# A nanobody against SepF: reading the interface residue by residue

## The target and its site

The target is the cell division protein SepF, which helps tether the FtsZ ring to the membrane in many Gram-positive bacteria. The chain used here may be one domain of it. Every structure and every binding outcome described below was computed, and none was measured in a laboratory.

Target (SepF): MVKQLIEKLKGIKGKIMQPKEGGSSEEFVELEPIPKKPAAKIYCEKYTLEEFEDVKYILNALRTGYVITIINIKPLAEKSRVELQRAINKIKKTTETLDGQVIAIDEDWVIAAPGFVEIRKGQKGSVE

The site combines a helix, a neighboring strand and nearby loops. The helix offers greasy I73, A77, L84 and I88 among charged R81, K92, K93 and E96. The strand runs from Q101 to A104, with V110 close by. The loops add an acidic patch, D106 to D108, and a lone basic residue, K121.

The binder is a nanobody, a single antibody domain that grips mainly through three loops, CDR1 to CDR3. Both chains are numbered sequentially from their first residue.

Starting nanobody: QVQLVETGGGLVQTGGSLRLSCKASGRNFELYNMGWFRQAPGKERDFVAKIGAIEEITTYADSVKGRFTISRDNASNMVYLLMNNLKPEDTAVYYCAADSNLNSGSTNWRDYDYWGQGTQVTVSS

Modelled complex:
Amino acid sequence: MVKQLIEKLKGIKGKIMQPKEGGSSEEFVELEPIPKKPAAKIYCEKYTLEEFEDVKYILNALRTGYVITIINIKPLAEKSRVELQRAINKIKKTTETLDGQVIAIDEDWVIAAPGFVEIRKGQKGSVE
Amino acid sequence: QVQLVETGGGLVQTGGSLRLSCKASGRNFELYNMGWFRQAPGKERDFVAKIGAIEEITTYADSVKGRFTISRDNASNMVYLLMNNLKPEDTAVYYCAADSNLNSGSTNWRDYDYWGQGTQVTVSS
Repeated sequence: MVKQLIEKLKGIKGKIMQPKEGGSSEEFVELEPIPKKPAAKIYCEKYTLEEFEDVKYILNALRTGYVITIINIKPLAEKSRVELQRAINKIKKTTETLDGQVIAIDEDWVIAAPGFVEIRKGQKGSVE
Repeated sequence: QVQLVETGGGLVQTGGSLRLSCKASGRNFELYNMGWFRQAPGKERDFVAKIGAIEEITTYADSVKGRFTISRDNASNMVYLLMNNLKPEDTAVYYCAADSNLNSGSTNWRDYDYWGQGTQVTVSS
């Protein structure tokens, strides 16, 4: 999880992470800030699947590496169970390449998250 | 909420067969990994078999491989466990369980979110 976030930051550009202690080299180590650096925000975005093609927006968000998608699947599920399965399978495959997770929540919601996130069951208040 | 109810348990002689059924209630049953677990007195719940959501990939415990078959029917919200060539060691309460994590390959009972009440299977000598 954390390794994928670190590698994604390195993959974006070395231009914004200039090593001050190591004596920066000349040209390509010119580190300039990028917009995603402001407080390292992680986003949660709500999506609604009304048709199969809506999945592309979810996949694009997941591929940024810093968006947790919260997905209302009810409209598509009511329209076509086959299309829902196709959409969820695409999301599942994408999360697999990102080392992320897809979790069904209750009956009408799915959460899909990139690899820096681990979605866990909440513990009950008592140990029994 | 996913609710699970097992049926089909009973008394059977060594070498016999049983088919367990699990009725799942709730919408979008096909999005859950489904599993069967069993618990003998004084032991923890042991993994028996699972069938994945969507792609329906099956996994079996070594002790039941070749004898048991898990299957699912998403149209009827059913999961089945066909148990052939039963042995006294198969005697246990059998539980149906659901795992909401679609990427999970877990066979650990602690990773399953919903559980049925169980059905007794007794294999006599």

In the starting model, CDR3 lay along the target's strand, where the backbones of the binder's S100 and L102 paired with the target's A104 and V102. CDR1 reached the helix and the acidic loop, with R27 facing E107 and D108. In CDR2, E55 formed salt bridges with K92 and K93.

## CDR1 and the strand-pairing CDR3

Step 1 combined L to F at position 31, in CDR1, with D to K at position 113, near the end of CDR3. L31 had rested on the target's I88, and D113 had formed a salt bridge with K121. Grafting the pair onto the running best was predicted to loosen its grip on the target by a wide margin, so the starting design stayed. F31 spread over L84, Q85 and I88, while K113 lay against K121 with the salt bridge gone. Placing two positive charges together probably hurt, though the pair leaves the share of each substitution unknown.

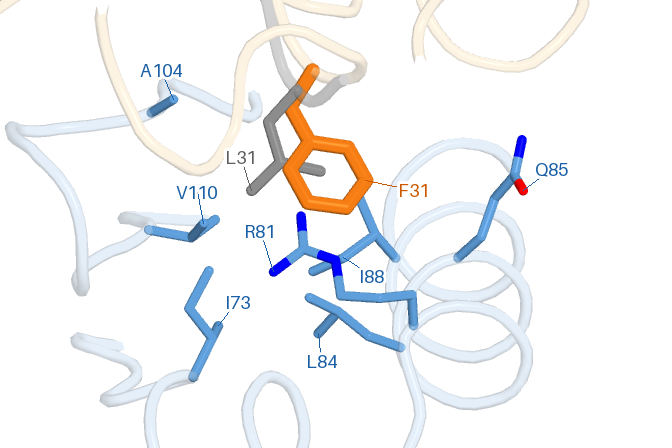
Close-up of L to F at position 31, with the old side chain in gray, the new one in orange and the target's residues, including L84, Q85 and I88, in blue. Only one of the repeated predictions is pictured each time, with dashes for its possible hydrogen bonds; only those that persist from model to model count as bonds in the text.

Step 2 was N to Y at position 103, in CDR3. N103 had hydrogen-bonded to the target's T95 and to the backbone of V102, and had touched Q101. Binding with Y103 was predicted to worsen greatly, and the substitution was dropped. The tyrosine lay over K92, E96, G100 and Q101 and bonded to the backbone of G100 instead. Elsewhere, Y32 lost its contact with A104 and I54 its contact with Q85. The likely reason is size: the bulky ring made contacts of its own but disturbed those around it.

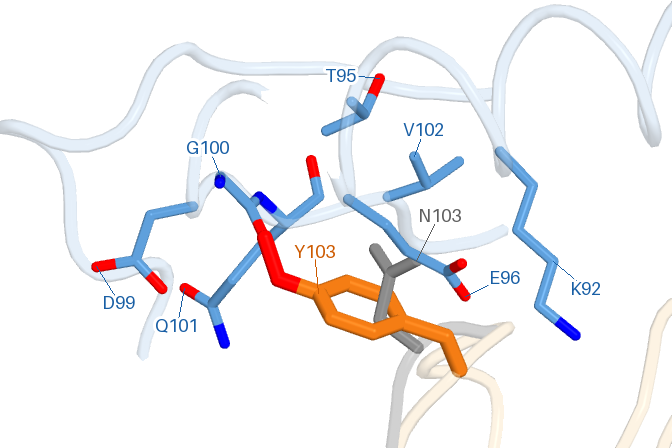
Close-up of N to Y at position 103, near the target's K92, T95, E96, G100 and Q101.

Step 3 was L to K at position 102, the residue whose backbone paired with the target's V102. Its side chain had sat against K92, V102 and I103. The variant was set against the running best, and its predicted binding was found to be inferior by a wide margin; L102 was kept. The whole modelled pose shifted, and K102 was left without a lasting contact on the target. A positive charge is probably a poor substitute for a greasy side chain here, especially with the target's own K92 nearby.

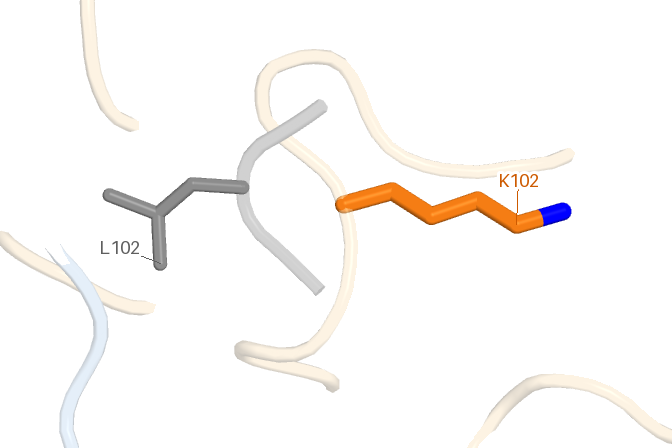
Close-up of L to K at position 102, with the old binder laid onto the new pose and no target residue close enough to be drawn.

Step 4 paired E to Y at position 30, in CDR1, with N to W at position 101, in CDR3. E30 had formed a salt bridge with the target's R81 and touched Q85, while N101 had rested on I103. Grafting both onto the running best was predicted to leave its grip on the target essentially unchanged, so neither was carried forward. Y30 still covered R81 and Q85, without the salt bridge. W101 reached across Q101, I103, I119, R120 and K121. The tryptophan's broad new contact may have been offset by losses elsewhere, including I54 against Q85.

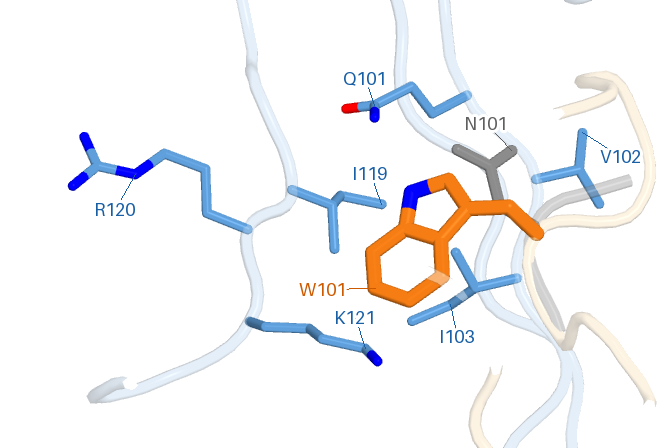
Close-up of N to W at position 101, with the target's Q101, I103, I119, R120 and K121 among the residues drawn.

Step 5 joined L to F at position 102 with R to Q at position 110, both in CDR3. L102 had the contacts described in step 3, and R110 had bonded through its backbone to the target's K121. Binding with F102 and Q110 was predicted to worsen greatly, and the running best stood. F102 kept the backbone pairing and touched I88, K92 and V102, but no longer I103. Q110 lost its hold on K121, as did the backbone of Y112. The contacts at 102 alone do not explain so large a drop, and the two substitutions cannot be separated.

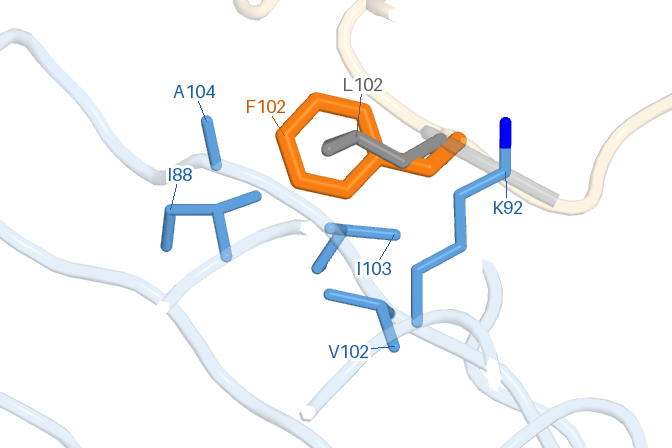
Close-up of L to F at position 102, beside the target's I88, K92, V102, I103 and A104.

Step 6 was Y to D at position 112, late in CDR3, where Y112 had bonded through its backbone to the target's K121. The variant was set against the running best, and its predicted binding was found to be plainly inferior, so Y112 stayed. D112 kept the backbone bond and even gained contact with K121. Farther away, N74 lost its backbone bond to R81, and L102 its contact with I103. An acid beside a lysine should be welcome, so the local contacts do not explain the result.

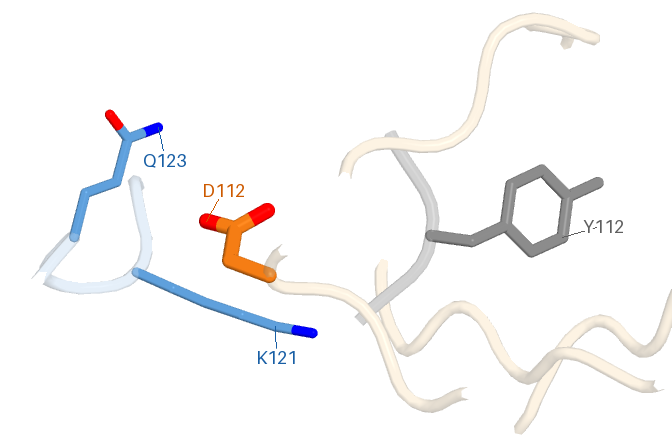
Close-up of Y to D at position 112, with the old binder laid onto the new pose and the target's K121 and Q123 drawn.

## Position 102 and the start of CDR1

Step 7 returned to position 102 with L to M. The leucine being replaced still touched the target's K92, V102 and I103, with its backbone paired to V102. Grafting M102 onto the running best was predicted to improve its grip on the target plainly, and this variant became the new running best. The methionine kept the backbone pairing and reached I88, K92, V102, A104 and V110. Its long, flexible, greasy side chain probably follows this surface better than leucine does.

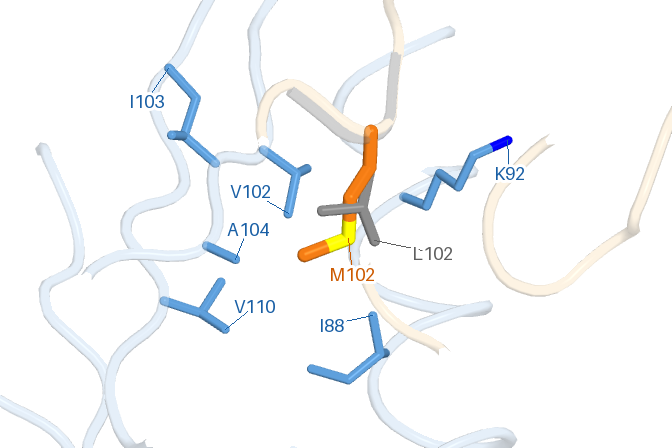
Close-up of L to M at position 102, with the target's I88, K92, V102, I103, A104 and V110.

Step 8 was G to S at position 26, at the start of CDR1, where G26 had only grazed the target's E107. Binding with S26 was predicted to hold at about the same level, and the running best kept its glycine. S26 made the same fleeting contact, while N28 lost its touch on I73. So small a change at the rim probably had little to act on.

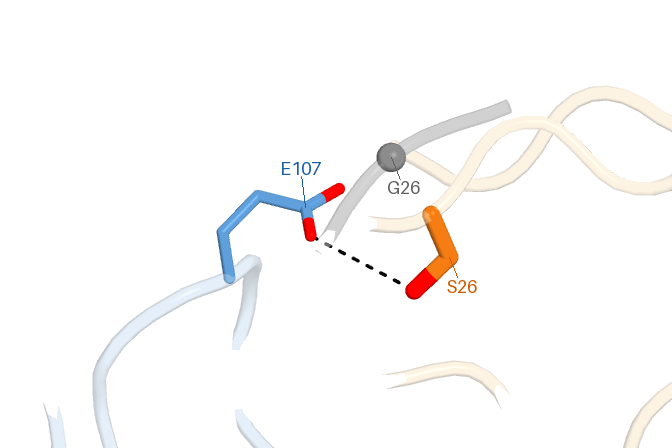
Close-up of G to S at position 26, beside the target's E107.

Step 9 tried G to H at the same position, starting from the same slight contact with E107. The variant was set against the running best, and its predicted binding was found to be nearly indistinguishable; G26 remained. H26 did settle against E107, and the backbone of D111 gained a bond to K121. The extra contact at this edge probably added too little to matter.

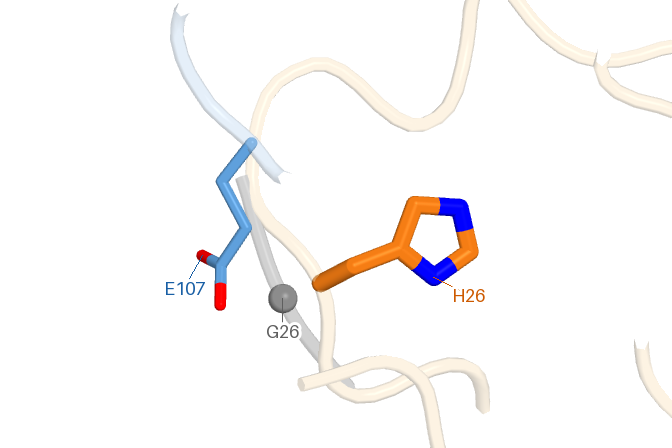
Close-up of G to H at position 26, beside the target's E107.

## The tip of CDR3 and its CDR2 neighbor

Step 10 combined N to W at position 101 with N to S at position 103. N101 had touched the target's I103, and N103 had bonded to T95 and to the backbone of G100. Grafting the pair onto the running best was predicted to loosen its grip on the target by a wide margin, and both were rejected. W101 again covered I103, I119, R120 and K121. S103 lost the bond to T95 but touched Q101 and bonded to V102. These gains do not explain the large drop, and the pair does not show which substitution caused it.

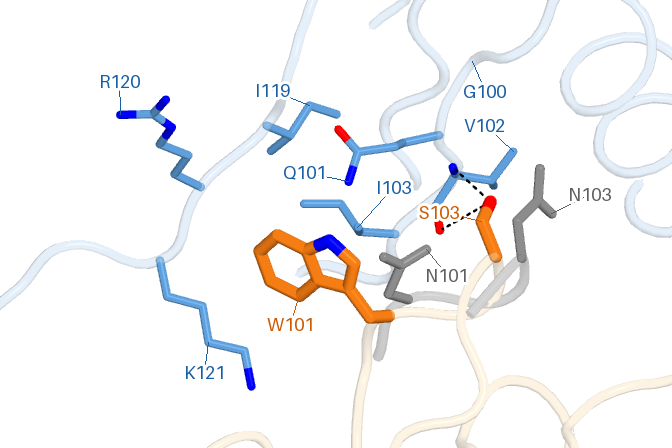
Close-up of N to W at position 101 and N to S at position 103, with target residues including G100, Q101, V102, I103 and K121.

Step 11 was N to D at position 101, where the asparagine had rested on the target's I103. Binding with D101 was predicted to improve plainly, and the variant became the running best, now carrying D101 and M102. D101 kept the contact with I103 and added a hydrogen bond to Q101, while the backbone of D111 gained one to K121. A compact, polar side chain probably suits the polar Q101 here.

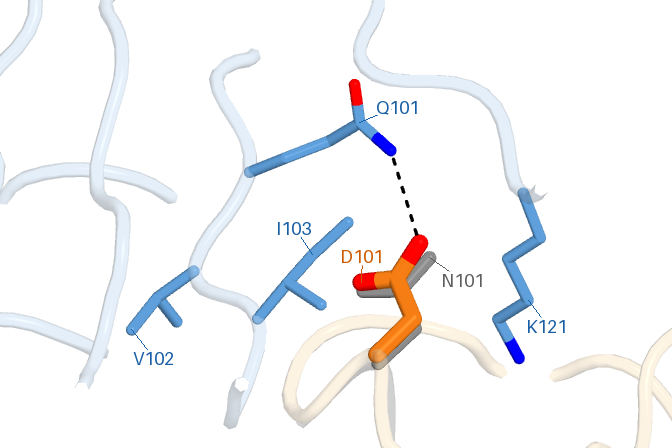
Close-up of N to D at position 101, with the target's Q101, V102, I103 and K121.

Step 12 joined I to V at position 54, in CDR2, with N to T at position 103. I54 had touched the target's Q85, I88 and N89; N103 had bonded to T95 and touched E96. The variant was set against the running best, and its predicted binding was found to be about the same, so neither substitution was kept. The shorter V54 reached only N89. T103 touched E96, Q101 and V102 and bonded to the backbone of V102. Gains at 103 may have balanced losses at 54, but the pair cannot prove it.

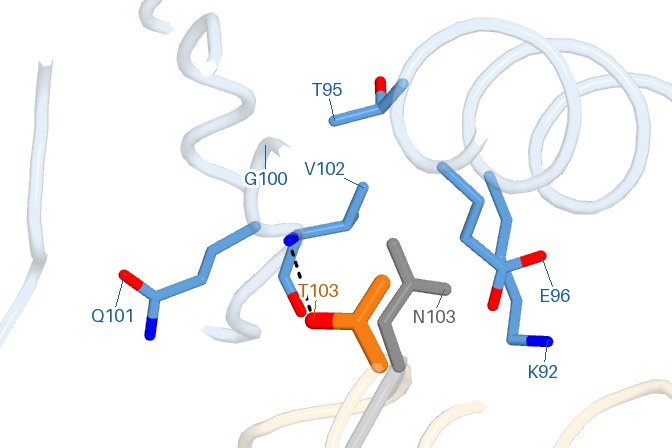
Close-up of N to T at position 103, with target residues including T95, E96, Q101 and V102.

Step 13 was D to G at position 101, replacing the aspartate that bonded to the target's Q101 and touched I103. Grafting G101 onto the running best was predicted to loosen its grip on the target by a wide margin, and D101 stayed. Glycine only skimmed V102, I103 and K121, and E55 lost its salt bridge with K92. With no side chain, position 101 could no longer make the bond to Q101, which probably contributed.

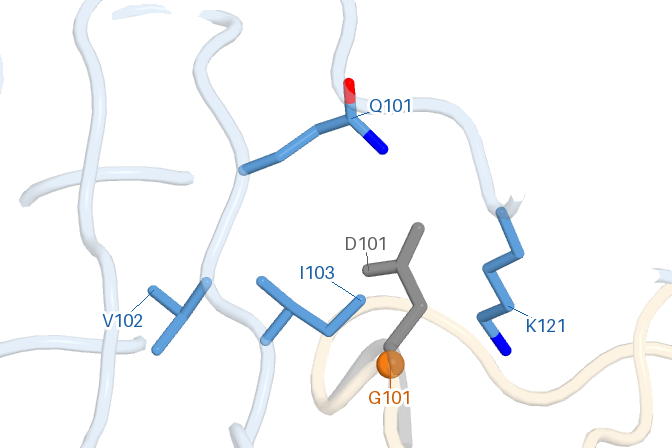
Close-up of D to G at position 101, with the target's Q101, V102, I103 and K121.

## The outer edge of CDR3 and the helix-facing CDR1

Step 14 was R to L at position 110. In the running best of this stage, R110 had no lasting contact with the target. Binding with L110 was predicted to hold at about the same level, and R110 was retained. The leucine made no lasting contact either, which probably explains the small effect.

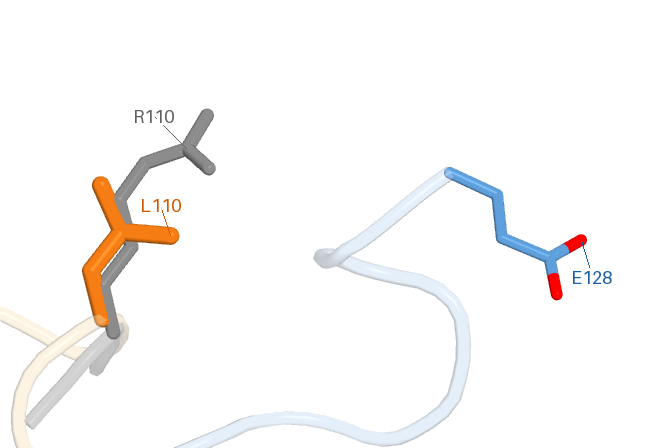
Close-up of R to L at position 110, with the target's E128.

Step 15 paired R to N at position 27 with N to Y at position 28, both in CDR1. R27 had formed salt bridges with the target's E107 and D108, and N28 had touched I73 and bonded to the backbone of E107. The variant was set against the running best, and its predicted binding was found to be nearly indistinguishable; the original pair stayed. N27 lost its contacts, whereas Y28 spread over I73, A77, R81 and L84 and bonded to D108. The large aromatic side chain may have made up for the lost charge pairing.

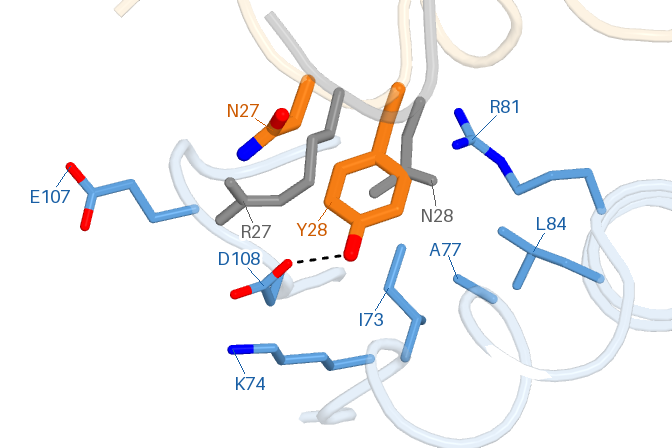
Close-up of R to N at position 27 and N to Y at position 28, with target residues including I73, A77, R81, L84, E107 and D108.

Step 16 combined E to L at position 30 with N to T at position 103. E30 had held a salt bridge with the target's R81 and touched Q85, and N103 had bonded to T95 and touched E96. Grafting the pair onto the running best was predicted to improve its grip on the target plainly, and both were carried forward. L30 still covered R81 and Q85, without the salt bridge. T103 touched E96, Q101 and V102 and bonded to the backbone of V102, while L31 gained contact with A104. The added contact around 103 may have helped, but the two substitutions were never separated.

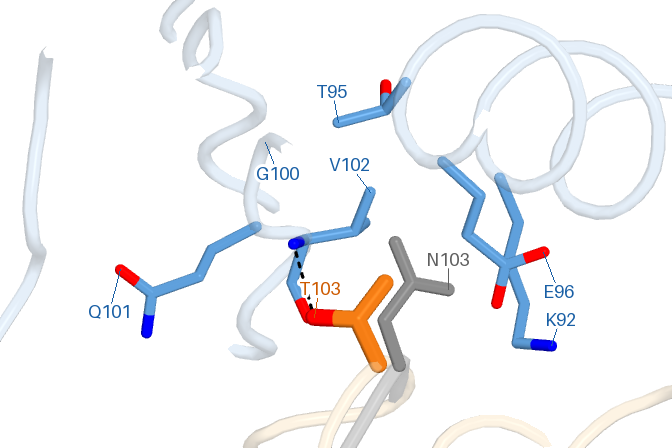
Close-up of N to T at position 103, with target residues including K92, T95, E96, Q101 and V102.

## The assembled interface

The overall best was the variant from step 16, predicted to bind far better than the starting design. It differed from the start by L30, D101, M102 and T103.

Best nanobody: QVQLVETGGGLVQTGGSLRLSCKASGRNFLLYNMGWFRQAPGKERDFVAKIGAIEEITTYADSVKGRFTISRDNASNMVYLLMNNLKPEDTAVYYCAADSDMTSGSTNWRDYDYWGQGTQVTVSS

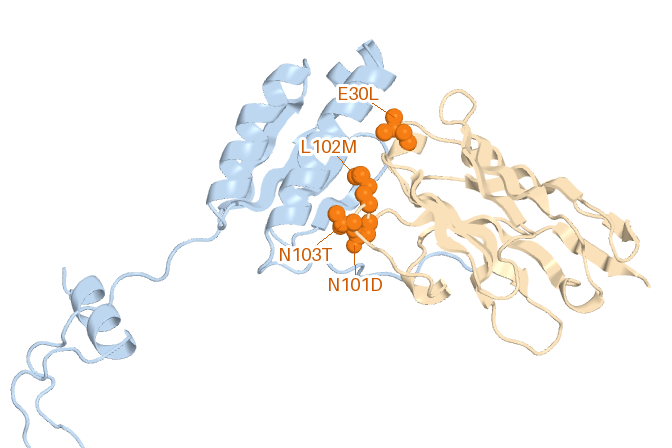
The whole final complex, with the target in pale blue, the binder in pale orange and the side chains that differ from the start as orange spheres.

## What this face of SepF wants

The predictions favor a CDR3 that pairs with the target's strand through the backbones of S100 and residue 102. At 102 they favor a long, flexible, greasy side chain: methionine surpassed leucine, lysine did far worse, and phenylalanine failed alongside a second change. At 101 they favor a compact acid that can bond to the target's Q101. Glycine there was costly, and tryptophan never helped in either of its pairings.

Position 103 seems to want something small and polar. Tyrosine alone was predicted to be much worse; threonine was neutral in one pair and part of a gain in another, and serine's poor result came alongside W101. At 30, the salt bridge to R81 looks dispensable, since both replacements lost it without a predicted penalty, though always with a partner change.

Acids at 55, 99 and 113 suit the target's K92 and K121 on charge grounds, and a lysine at 113 is best avoided, although its one test was paired. Y112 is worth keeping, for reasons the contacts do not reveal. Positions 26 and 110 tolerated the single changes tried, so they promise less than the center of CDR3.